# Side-chain edits in a nanobody against a PqqD family protein

The starting design is a nanobody modelled against a PqqD family protein from an Acidobacteriota bacterium, which it grips mainly through CDR3. Every structure and outcome here is computed, and none is measured.

Target sequence: MKRKRNFLAMTPLRARDWNVGEDGRVRVLVPRYGSHRFGRWLAARVDRGPIRVRLDQTGSLVWKACDGTRNVAQIAEQVAPDLQAGSDEIHDRMSTYFRELEVSRFIRWQ

Starting nanobody: QVQLQESGGGLVQAGGSLRLSCAAAGRTSSIYIIGWFRQAPGKEREFVGTMRWSDGSTYYADSVKGRFIISRDNAKNTVYLQMNSLKPEDTAVYYCAAELKLSEFMYLEFYWGQGTQVTVSS

Folding the sequences together gives this model.
Amino acid sequence: MKRKRNFLAMTPLRARDWNVGEDGRVRVLVPRYGSHRFGRWLAARVDRGPIRVRLDQTGSLVWKACDGTRNVAQIAEQVAPDLQAGSDEIHDRMSTYFRELEVSRFIRWQ
Amino acid sequence: QVQLQESGGGLVQAGGSLRLSCAAAGRTSSIYIIGWFRQAPGKEREFVGTMRWSDGSTYYADSVKGRFIISRDNAKNTVYLQMNSLKPEDTAVYYCAAELKLSEFMYLEFYWGQGTQVTVSS
Repeated sequence: MKRKRNFLAMTPLRARDWNVGEDGRVRVLVPRYGSHRFGRWLAARVDRGPIRVRLDQTGSLVWKACDGTRNVAQIAEQVAPDLQAGSDEIHDRMSTYFRELEVSRFIRWQ
Repeated sequence: QVQLQESGGGLVQAGGSLRLSCAAAGRTSSIYIIGWFRQAPGKEREFVGTMRWSDGSTYYADSVKGRFIISRDNAKNTVYLQMNSLKPEDTAVYYCAAELKLSEFMYLEFYWGQGTQVTVSS
């Protein structure tokens, strides 16, 4: 379990392929198959593209900032104007988002 | 997970009408947008129209505006595409599709059904 103060000092780096649509919002591309051998075998036989996860405006701004040069605190400050919320609320919402990104293996920590 | 099942396709004469259904099952509370796409032989899949789940507002491609109407029955978790004044150019496989809200900042983009064939004869 990561402590809040350690979290803010951590530096995220994108770990998935992605592109930007005409709406300016990020699509994170996720392999369709599971991690086990059978899932990978099945995915290779079914001609389906990757799962597309679209990020909203704020989520896309955060994602683009996850280039390995900024910590969570710096990223939160950068997107704070878009969220129109108090500092504690912003940190809580960012903590939730970064946890989602980490669990989904969308990012890794430097 | 959300499961989408289209039905109601068939053969119809030009000028006629047909109503397609899309039954949604599973975690339907996560649906953010639901709608219809179509694909004619040898063409790319084409947007037809969508409905925002929260307020029912609709948006249509210019090629079908005024002829096609999207509606829903909340009790049955079913979305309909009423197709009027059909033309041979409307011949295609029609797909129900949904965009799902995963979390505050993340959406699953366009989950597709299996499709239903609509053939408009001249």

Residues are numbered sequentially along each chain, without an antibody numbering scheme. The binder's Tyr107 and Glu109 form backbone hydrogen bonds with a target strand, at Arg54 and Arg52. Binder Phe105 and Met106 lie between that strand and the target's helices, both touching target Tyr97. Around them, binder Glu99, Glu104 and Glu109 pair with target arginines.

Each trial edits the baseline, the best design so far, and is compared with it.

## Glu104Asp and Phe105Leu

What happens when CDR3 takes Glu104Asp and Phe105Leu?

The calculation strongly disfavors the pair, and yields no reliable binding pose. Glu104 had formed a salt bridge with target Arg93, while Phe105 rested against target Asp56, Thr58, Gly59, Leu83, Met94 and Tyr97. A shorter acid may not reach, and leucine may underfill the ring's site.

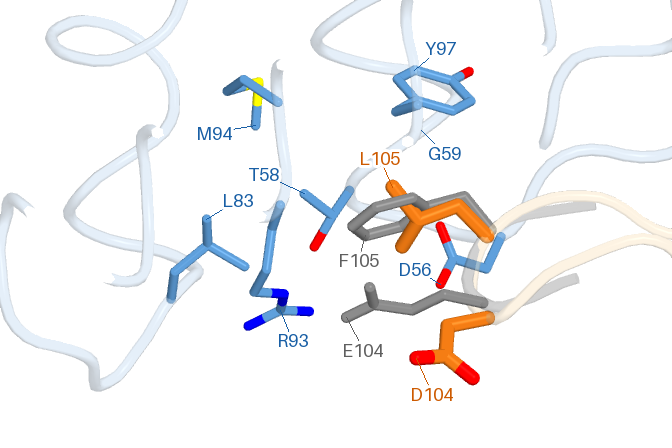
Phe105Leu and Glu104Asp near target Asp56, Arg93 and Tyr97, with old side chains gray, new ones orange and target residues blue. Only one of the repeated predictions is pictured each time, with dashes for its possible hydrogen bonds; some don't hold up in repeat predictions, and the text doesn't count them.

## Ser103Asp and Tyr107Leu

How do Ser103Asp and Tyr107Leu fare?

They bring a large predicted loss, with no dependable pose. Ser103 had hydrogen-bonded to target Glu100, which would probably repel an aspartate. Leucine also removes the ring that lay against target Arg54, so either edit could be responsible.

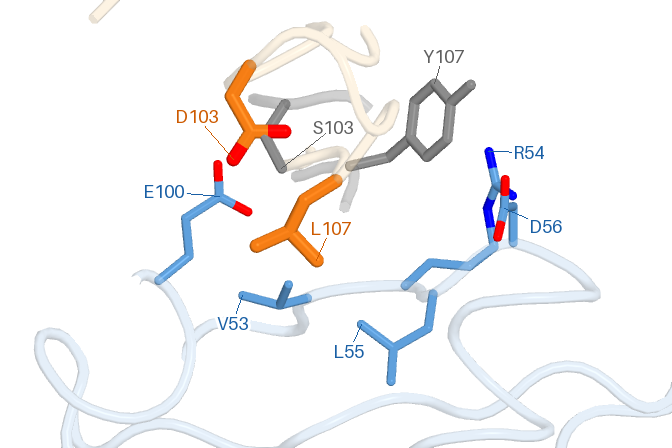
Tyr107Leu and Ser103Asp laid onto the earlier design's pose, near target Arg54 and Glu100.

## Glu99Tyr and Phe105Asp

What follows from Glu99Tyr with Phe105Asp?

The combination is computed to be highly unfavorable, and its placement is uncertain. Tyrosine cannot reproduce Glu99's salt bridge with target Arg54. Aspartate at 105 would put a charge in a largely nonpolar site, close to the target's own Asp56.

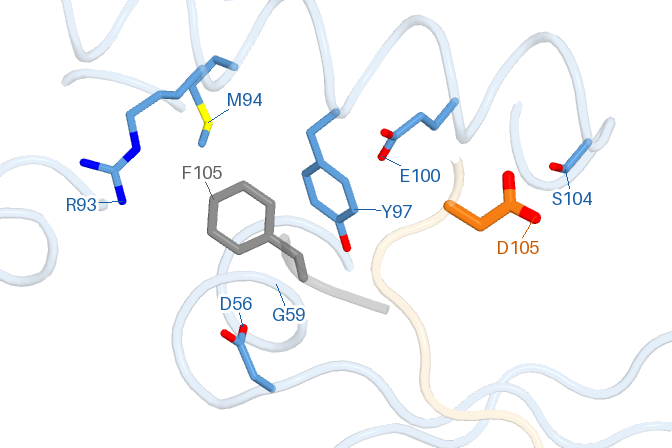
Phe105Asp laid onto the earlier design's pose, near target Asp56, Met94 and Tyr97.

## Tyr32Phe and Phe105Tyr

What if Tyr32Phe removes a hydroxyl from CDR1 while Phe105Tyr adds one to CDR3?

This variant underperforms in silico. Position 32 only grazes target Arg54 with either ring. Tyr105 keeps the backbone hydrogen bond to target Asp56 and the contact with Tyr97, and hydrogen-bonds to Arg93, but no longer nestles against Thr58, Gly59, Leu83 or Met94. The hydroxyl may keep the ring from seating fully.

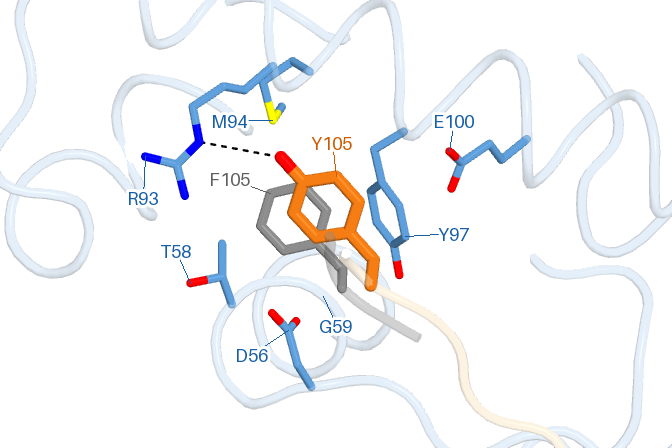
Phe105Tyr among target Thr58, Gly59, Arg93, Met94 and Tyr97.

## Tyr32Met and Ser103Gly

Where do Tyr32Met and Ser103Gly leave the design?

The result is a predicted loss. Met32 has no consistent target contact, and Gly103 gives up the hydrogen bond to target Glu100. Despite new contacts from binder Leu102 and Glu104, Phe105 loses target Leu83 and Met94, perhaps because glycine loosens the loop.

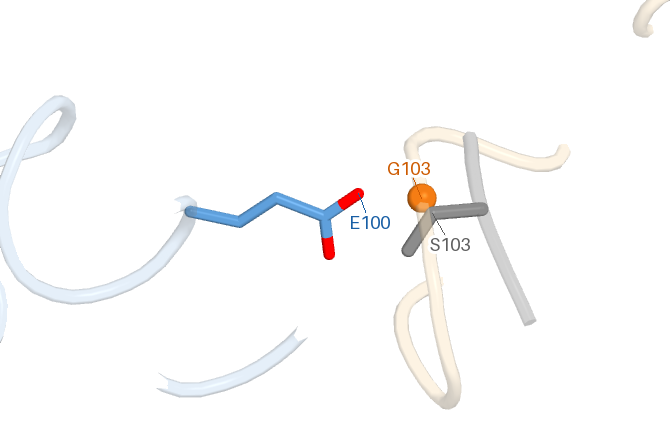
Ser103Gly beside target Glu100.

## Phe105Val and Met106Leu

What is the effect of Phe105Val with Met106Leu?

The pair is predicted to be severely deleterious, leaving no trustworthy pose. Met106 had contacted target Val53, Leu55, Tyr97, Glu100 and Phe106. Leucine roughly preserves its size and nonpolar character, whereas valine is much smaller than phenylalanine, making position 105 the likelier cause.

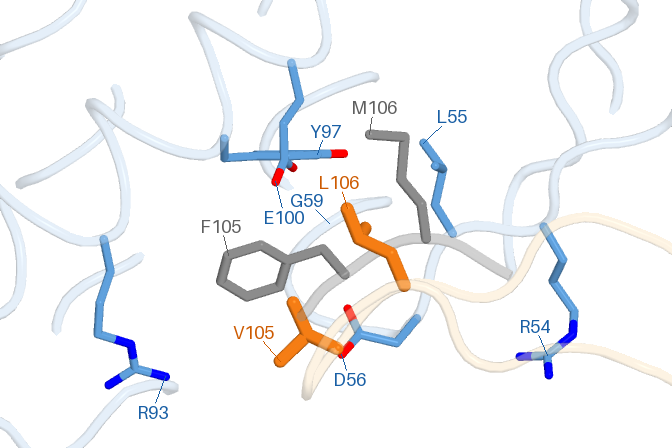
Phe105Val and Met106Leu laid onto the earlier design's pose, near target Leu55, Asp56 and Tyr97.

## Tyr107Gln and Glu109Gln

How does the design respond to Tyr107Gln and Glu109Gln?

It underperforms badly in silico and cannot be placed with confidence. Glutamine could in principle keep both backbone bonds to the target strand. However, it offers neither Tyr107's flat surface against Arg54 nor Glu109's charge for Arg27 and Arg52, suggesting that backbone pairing needs side-chain support.

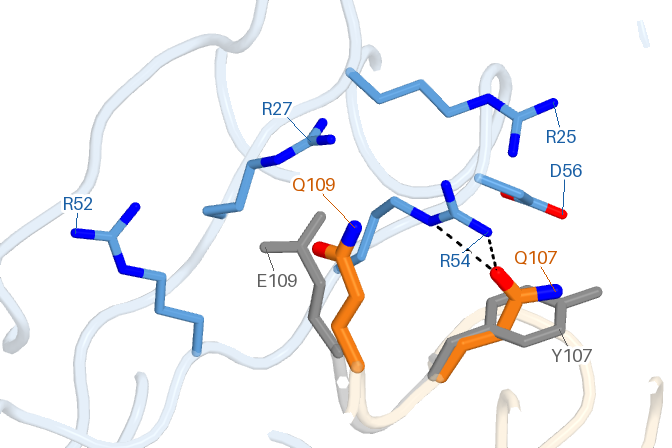
Glu109Gln and Tyr107Gln near target Arg27, Arg52 and Arg54.

## Tyr32Gln and Ser103Thr

What comes of Tyr32Gln with Ser103Thr?

The calculation favors this pair, and both edits enter the baseline. Thr103 keeps the hydrogen bond to target Glu100 and adds close contact with it, while Gln32 makes no lasting target contact. Elsewhere, binder Gln39 hydrogen-bonds to target Asp47 and Met106 reaches target Leu101, although binder Arg45 nears the like-charged target Arg48 and Phe105 and Glu109 shed some contacts. Neither edit can be credited alone.

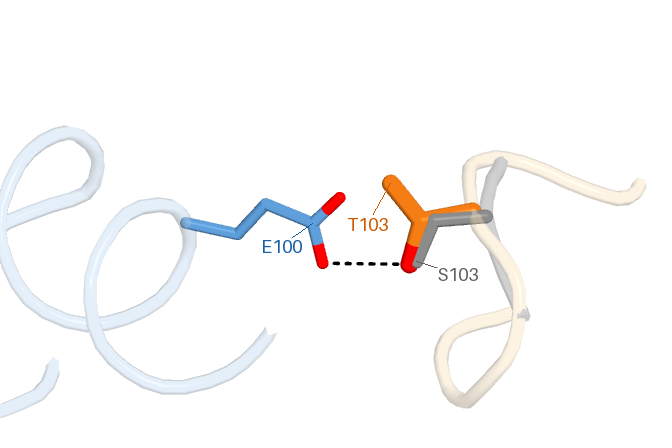
Ser103Thr beside target Glu100.

## Met106Phe and Glu109Asp

How do Met106Phe and Glu109Asp compare with this baseline?

A large loss is predicted. Asp109 forms salt bridges with target Arg27 and Arg52 but leaves Arg54. The new ring at 106 keeps most of methionine's neighbors but loses target Tyr97, and binder Phe105 loses its backbone bond to target Asp56. The rigid ring or the shorter acid may pull the loop out of position.

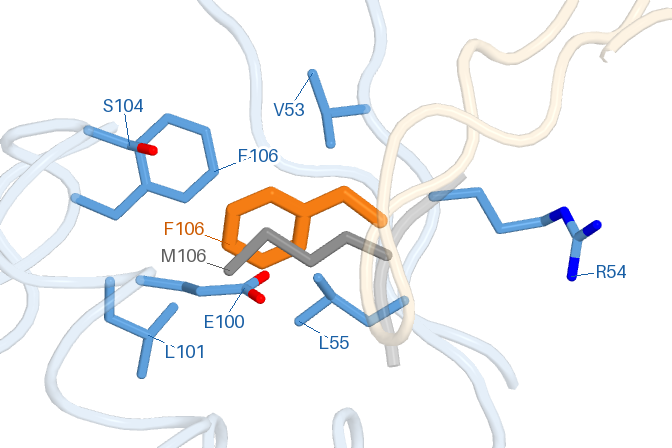
Met106Phe among target Val53, Leu55, Leu101 and Phe106.

## Thr103Tyr and Glu104Trp

What do the aromatic edits Thr103Tyr and Glu104Trp do?

Together they are computed to be unfavorable. Tyr103 still hydrogen-bonds to target Glu100, but Trp104 trades the salt bridge with target Arg93 for surface contact with Arg93 and Thr96. The pose shifts, possibly to accommodate the bulk, and Phe105 slides from target Asp56 and Thr58 toward Glu100 and Leu101.

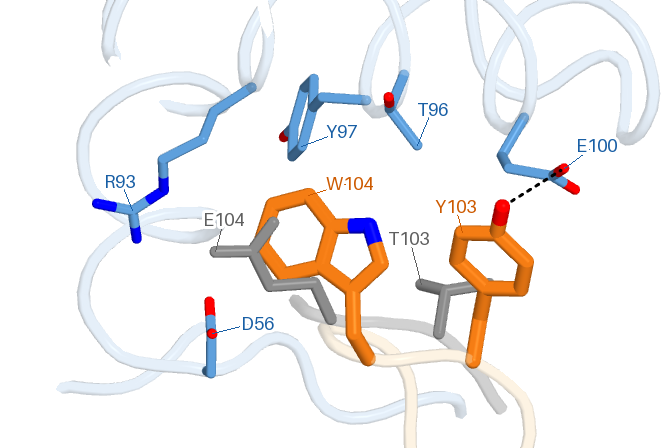
Glu104Trp and Thr103Tyr near target Arg93, Thr96 and Glu100.

## Phe105Gly and Leu108Ile

What results from Phe105Gly with Leu108Ile?

The calculation disfavors them. Ile108 makes firmer contact with target Ile51, but Gly105 retains only the backbone bond to target Asp56. Binder Thr103 and Glu104 also lose their bonds to target Glu100 and Arg93, suggesting that the ring steadies its neighbors. The contacts do not explain why this loss is milder than with leucine or valine at 105.

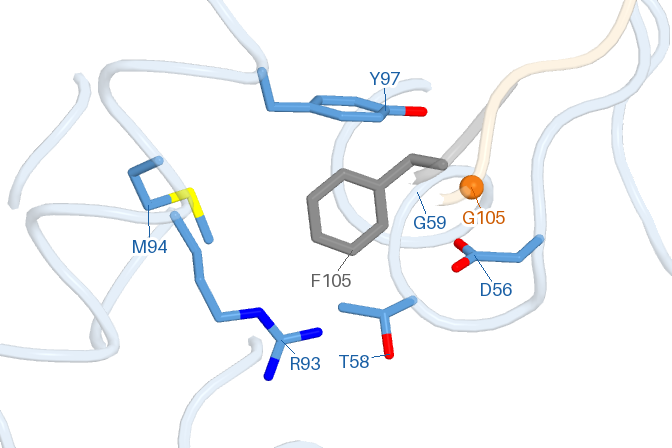
Phe105Gly near target Asp56, Thr58, Met94 and Tyr97.

## Thr103Ser and Glu109Val

How does Thr103Ser perform alongside Glu109Val?

The pair is predicted to be deleterious. Ser103 keeps the hydrogen bond to target Glu100, though binder Gln39 loses target Asp47. Val109 preserves the backbone bond to target Arg52 and touches Arg52 and Arg54, but forfeits the salt bridge with Arg27. Losing an acid among these arginines is a plausible cost.

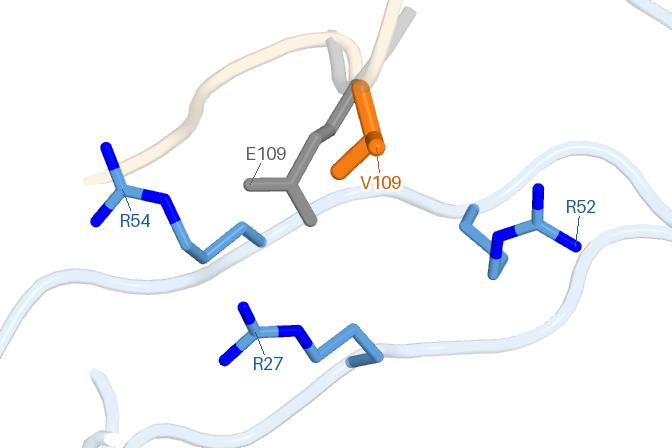
Glu109Val near target Arg27, Arg52 and Arg54.

## Thr103Ser and Met106Leu

What happens when Thr103Ser accompanies Met106Leu?

This is a predicted gain, and both edits are carried forward. Ser103 holds the hydrogen bond to target Glu100. Leu106 sits against target Val53, Leu55, Tyr97 and Glu100, without methionine's reach to Leu101 and Phe106. Binder Leu108 gains target Leu42, while binder Gln39 again loses Asp47. The less flexible leucine may fit at a lower entropic cost, though its effect is not isolated.

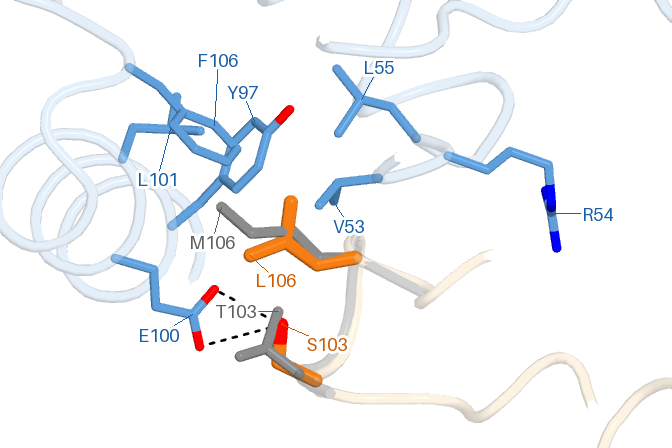
Met106Leu and Thr103Ser near target Val53, Leu55, Tyr97 and Glu100.

## Leu106Gln and Tyr107Trp

How do Leu106Gln and Tyr107Trp change the prediction?

They are heavily disfavored by the calculation, and no credible pose emerges. Glutamine would bring a polar amide against target Val53 and Leu55. Tryptophan may also be too bulky where Tyr107 lay along target Arg54 and Asp56.

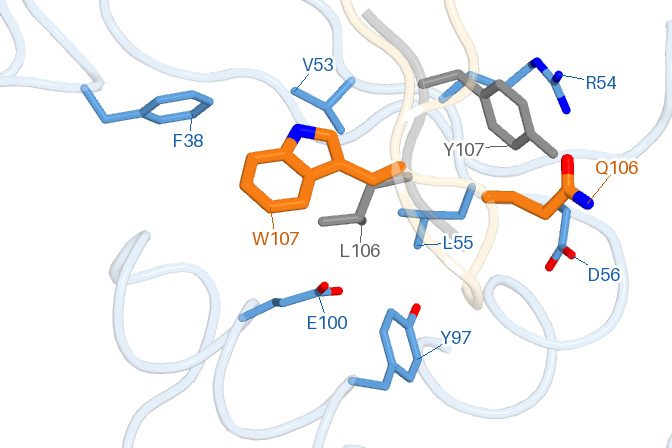
Tyr107Trp and Leu106Gln laid onto the earlier design's pose, near target Val53, Arg54, Leu55 and Asp56.

## Leu106Asn and Phe110Lys

What is the outcome of Leu106Asn with Phe110Lys?

The predicted loss is large, and the pose is unresolved. Asparagine resembles leucine in size but probably suits its nonpolar neighbors poorly. Phe110 only brushed target Val46, yet lysine there would add positive charge near an arginine-rich surface.

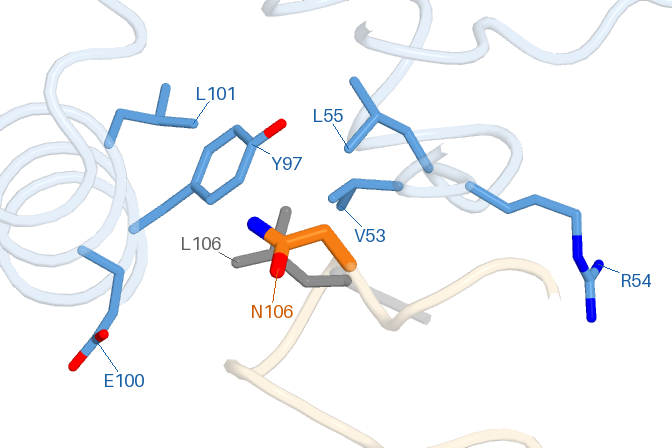
Leu106Asn near target Val53, Leu55 and Tyr97.

## Ser103Thr and Phe110Tyr

What does Ser103Thr give when combined with Phe110Tyr?

The variant underperforms the baseline in silico. Thr103 again hydrogen-bonds to target Glu100 and rests against it, while Tyr110 makes no persistent target contact. The pose shifts, and Phe105 loses target Thr58, Gly59 and Met94. Threonine was accommodated earlier, which casts suspicion on Tyr110 without proving it responsible.

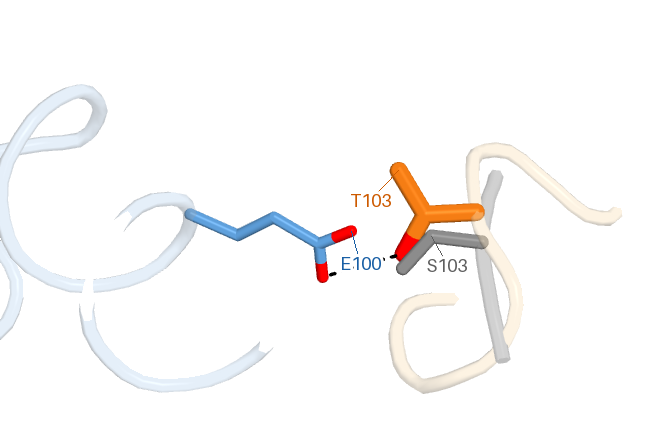
Ser103Thr beside target Glu100.

## What this target wants from a binder

The best design comes from the Thr103Ser and Met106Leu trial. It differs from the start only by Tyr32Gln and Met106Leu, and far outperforms it in silico, with a confidently predicted interface.

Final nanobody: QVQLQESGGGLVQAGGSLRLSCAAAGRTSSIQIIGWFRQAPGKEREFVGTMRWSDGSTYYADSVKGRFIISRDNAKNTVYLQMNSLKPEDTAVYYCAAELKLSEFLYLEFYWGQGTQVTVSS

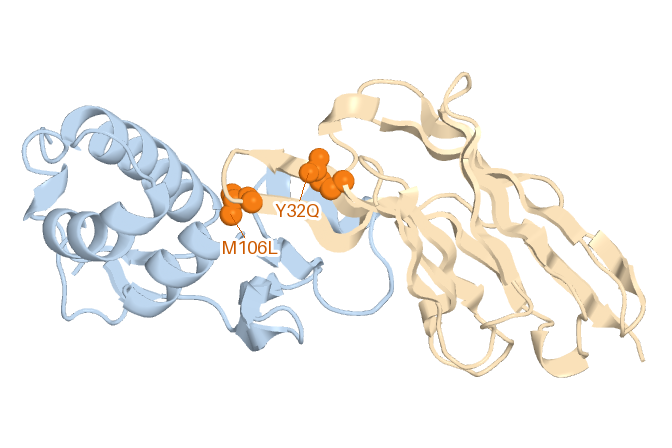
The final complex, with the target pale blue, the binder pale orange and side chains that differ from the start as orange spheres.

Because edits came in pairs, single-position preferences are inferences. The predictions favor a nonpolar core in CDR3: phenylalanine at binder position 105, against target Thr58, Gly59, Met94 and Tyr97, and leucine or methionine at 106, against target Val53 and Leu55. Every variant replacing Phe105 or Tyr107 fares worse, and binder positions 105, 107 and 109 also supply the backbone bonds to target Asp56, Arg54 and Arg52.

Around this core, the predictions favor glutamates at 99, 104 and 109 to meet target Arg54, Arg93 and Arg27, and a small hydroxyl side chain at 103 for target Glu100. Position 32 needs no aromatic ring. They argue against polar or bulky residues at 106, an acid facing target Glu100, and new contacts gained at the cost of unseating the binder's Phe105.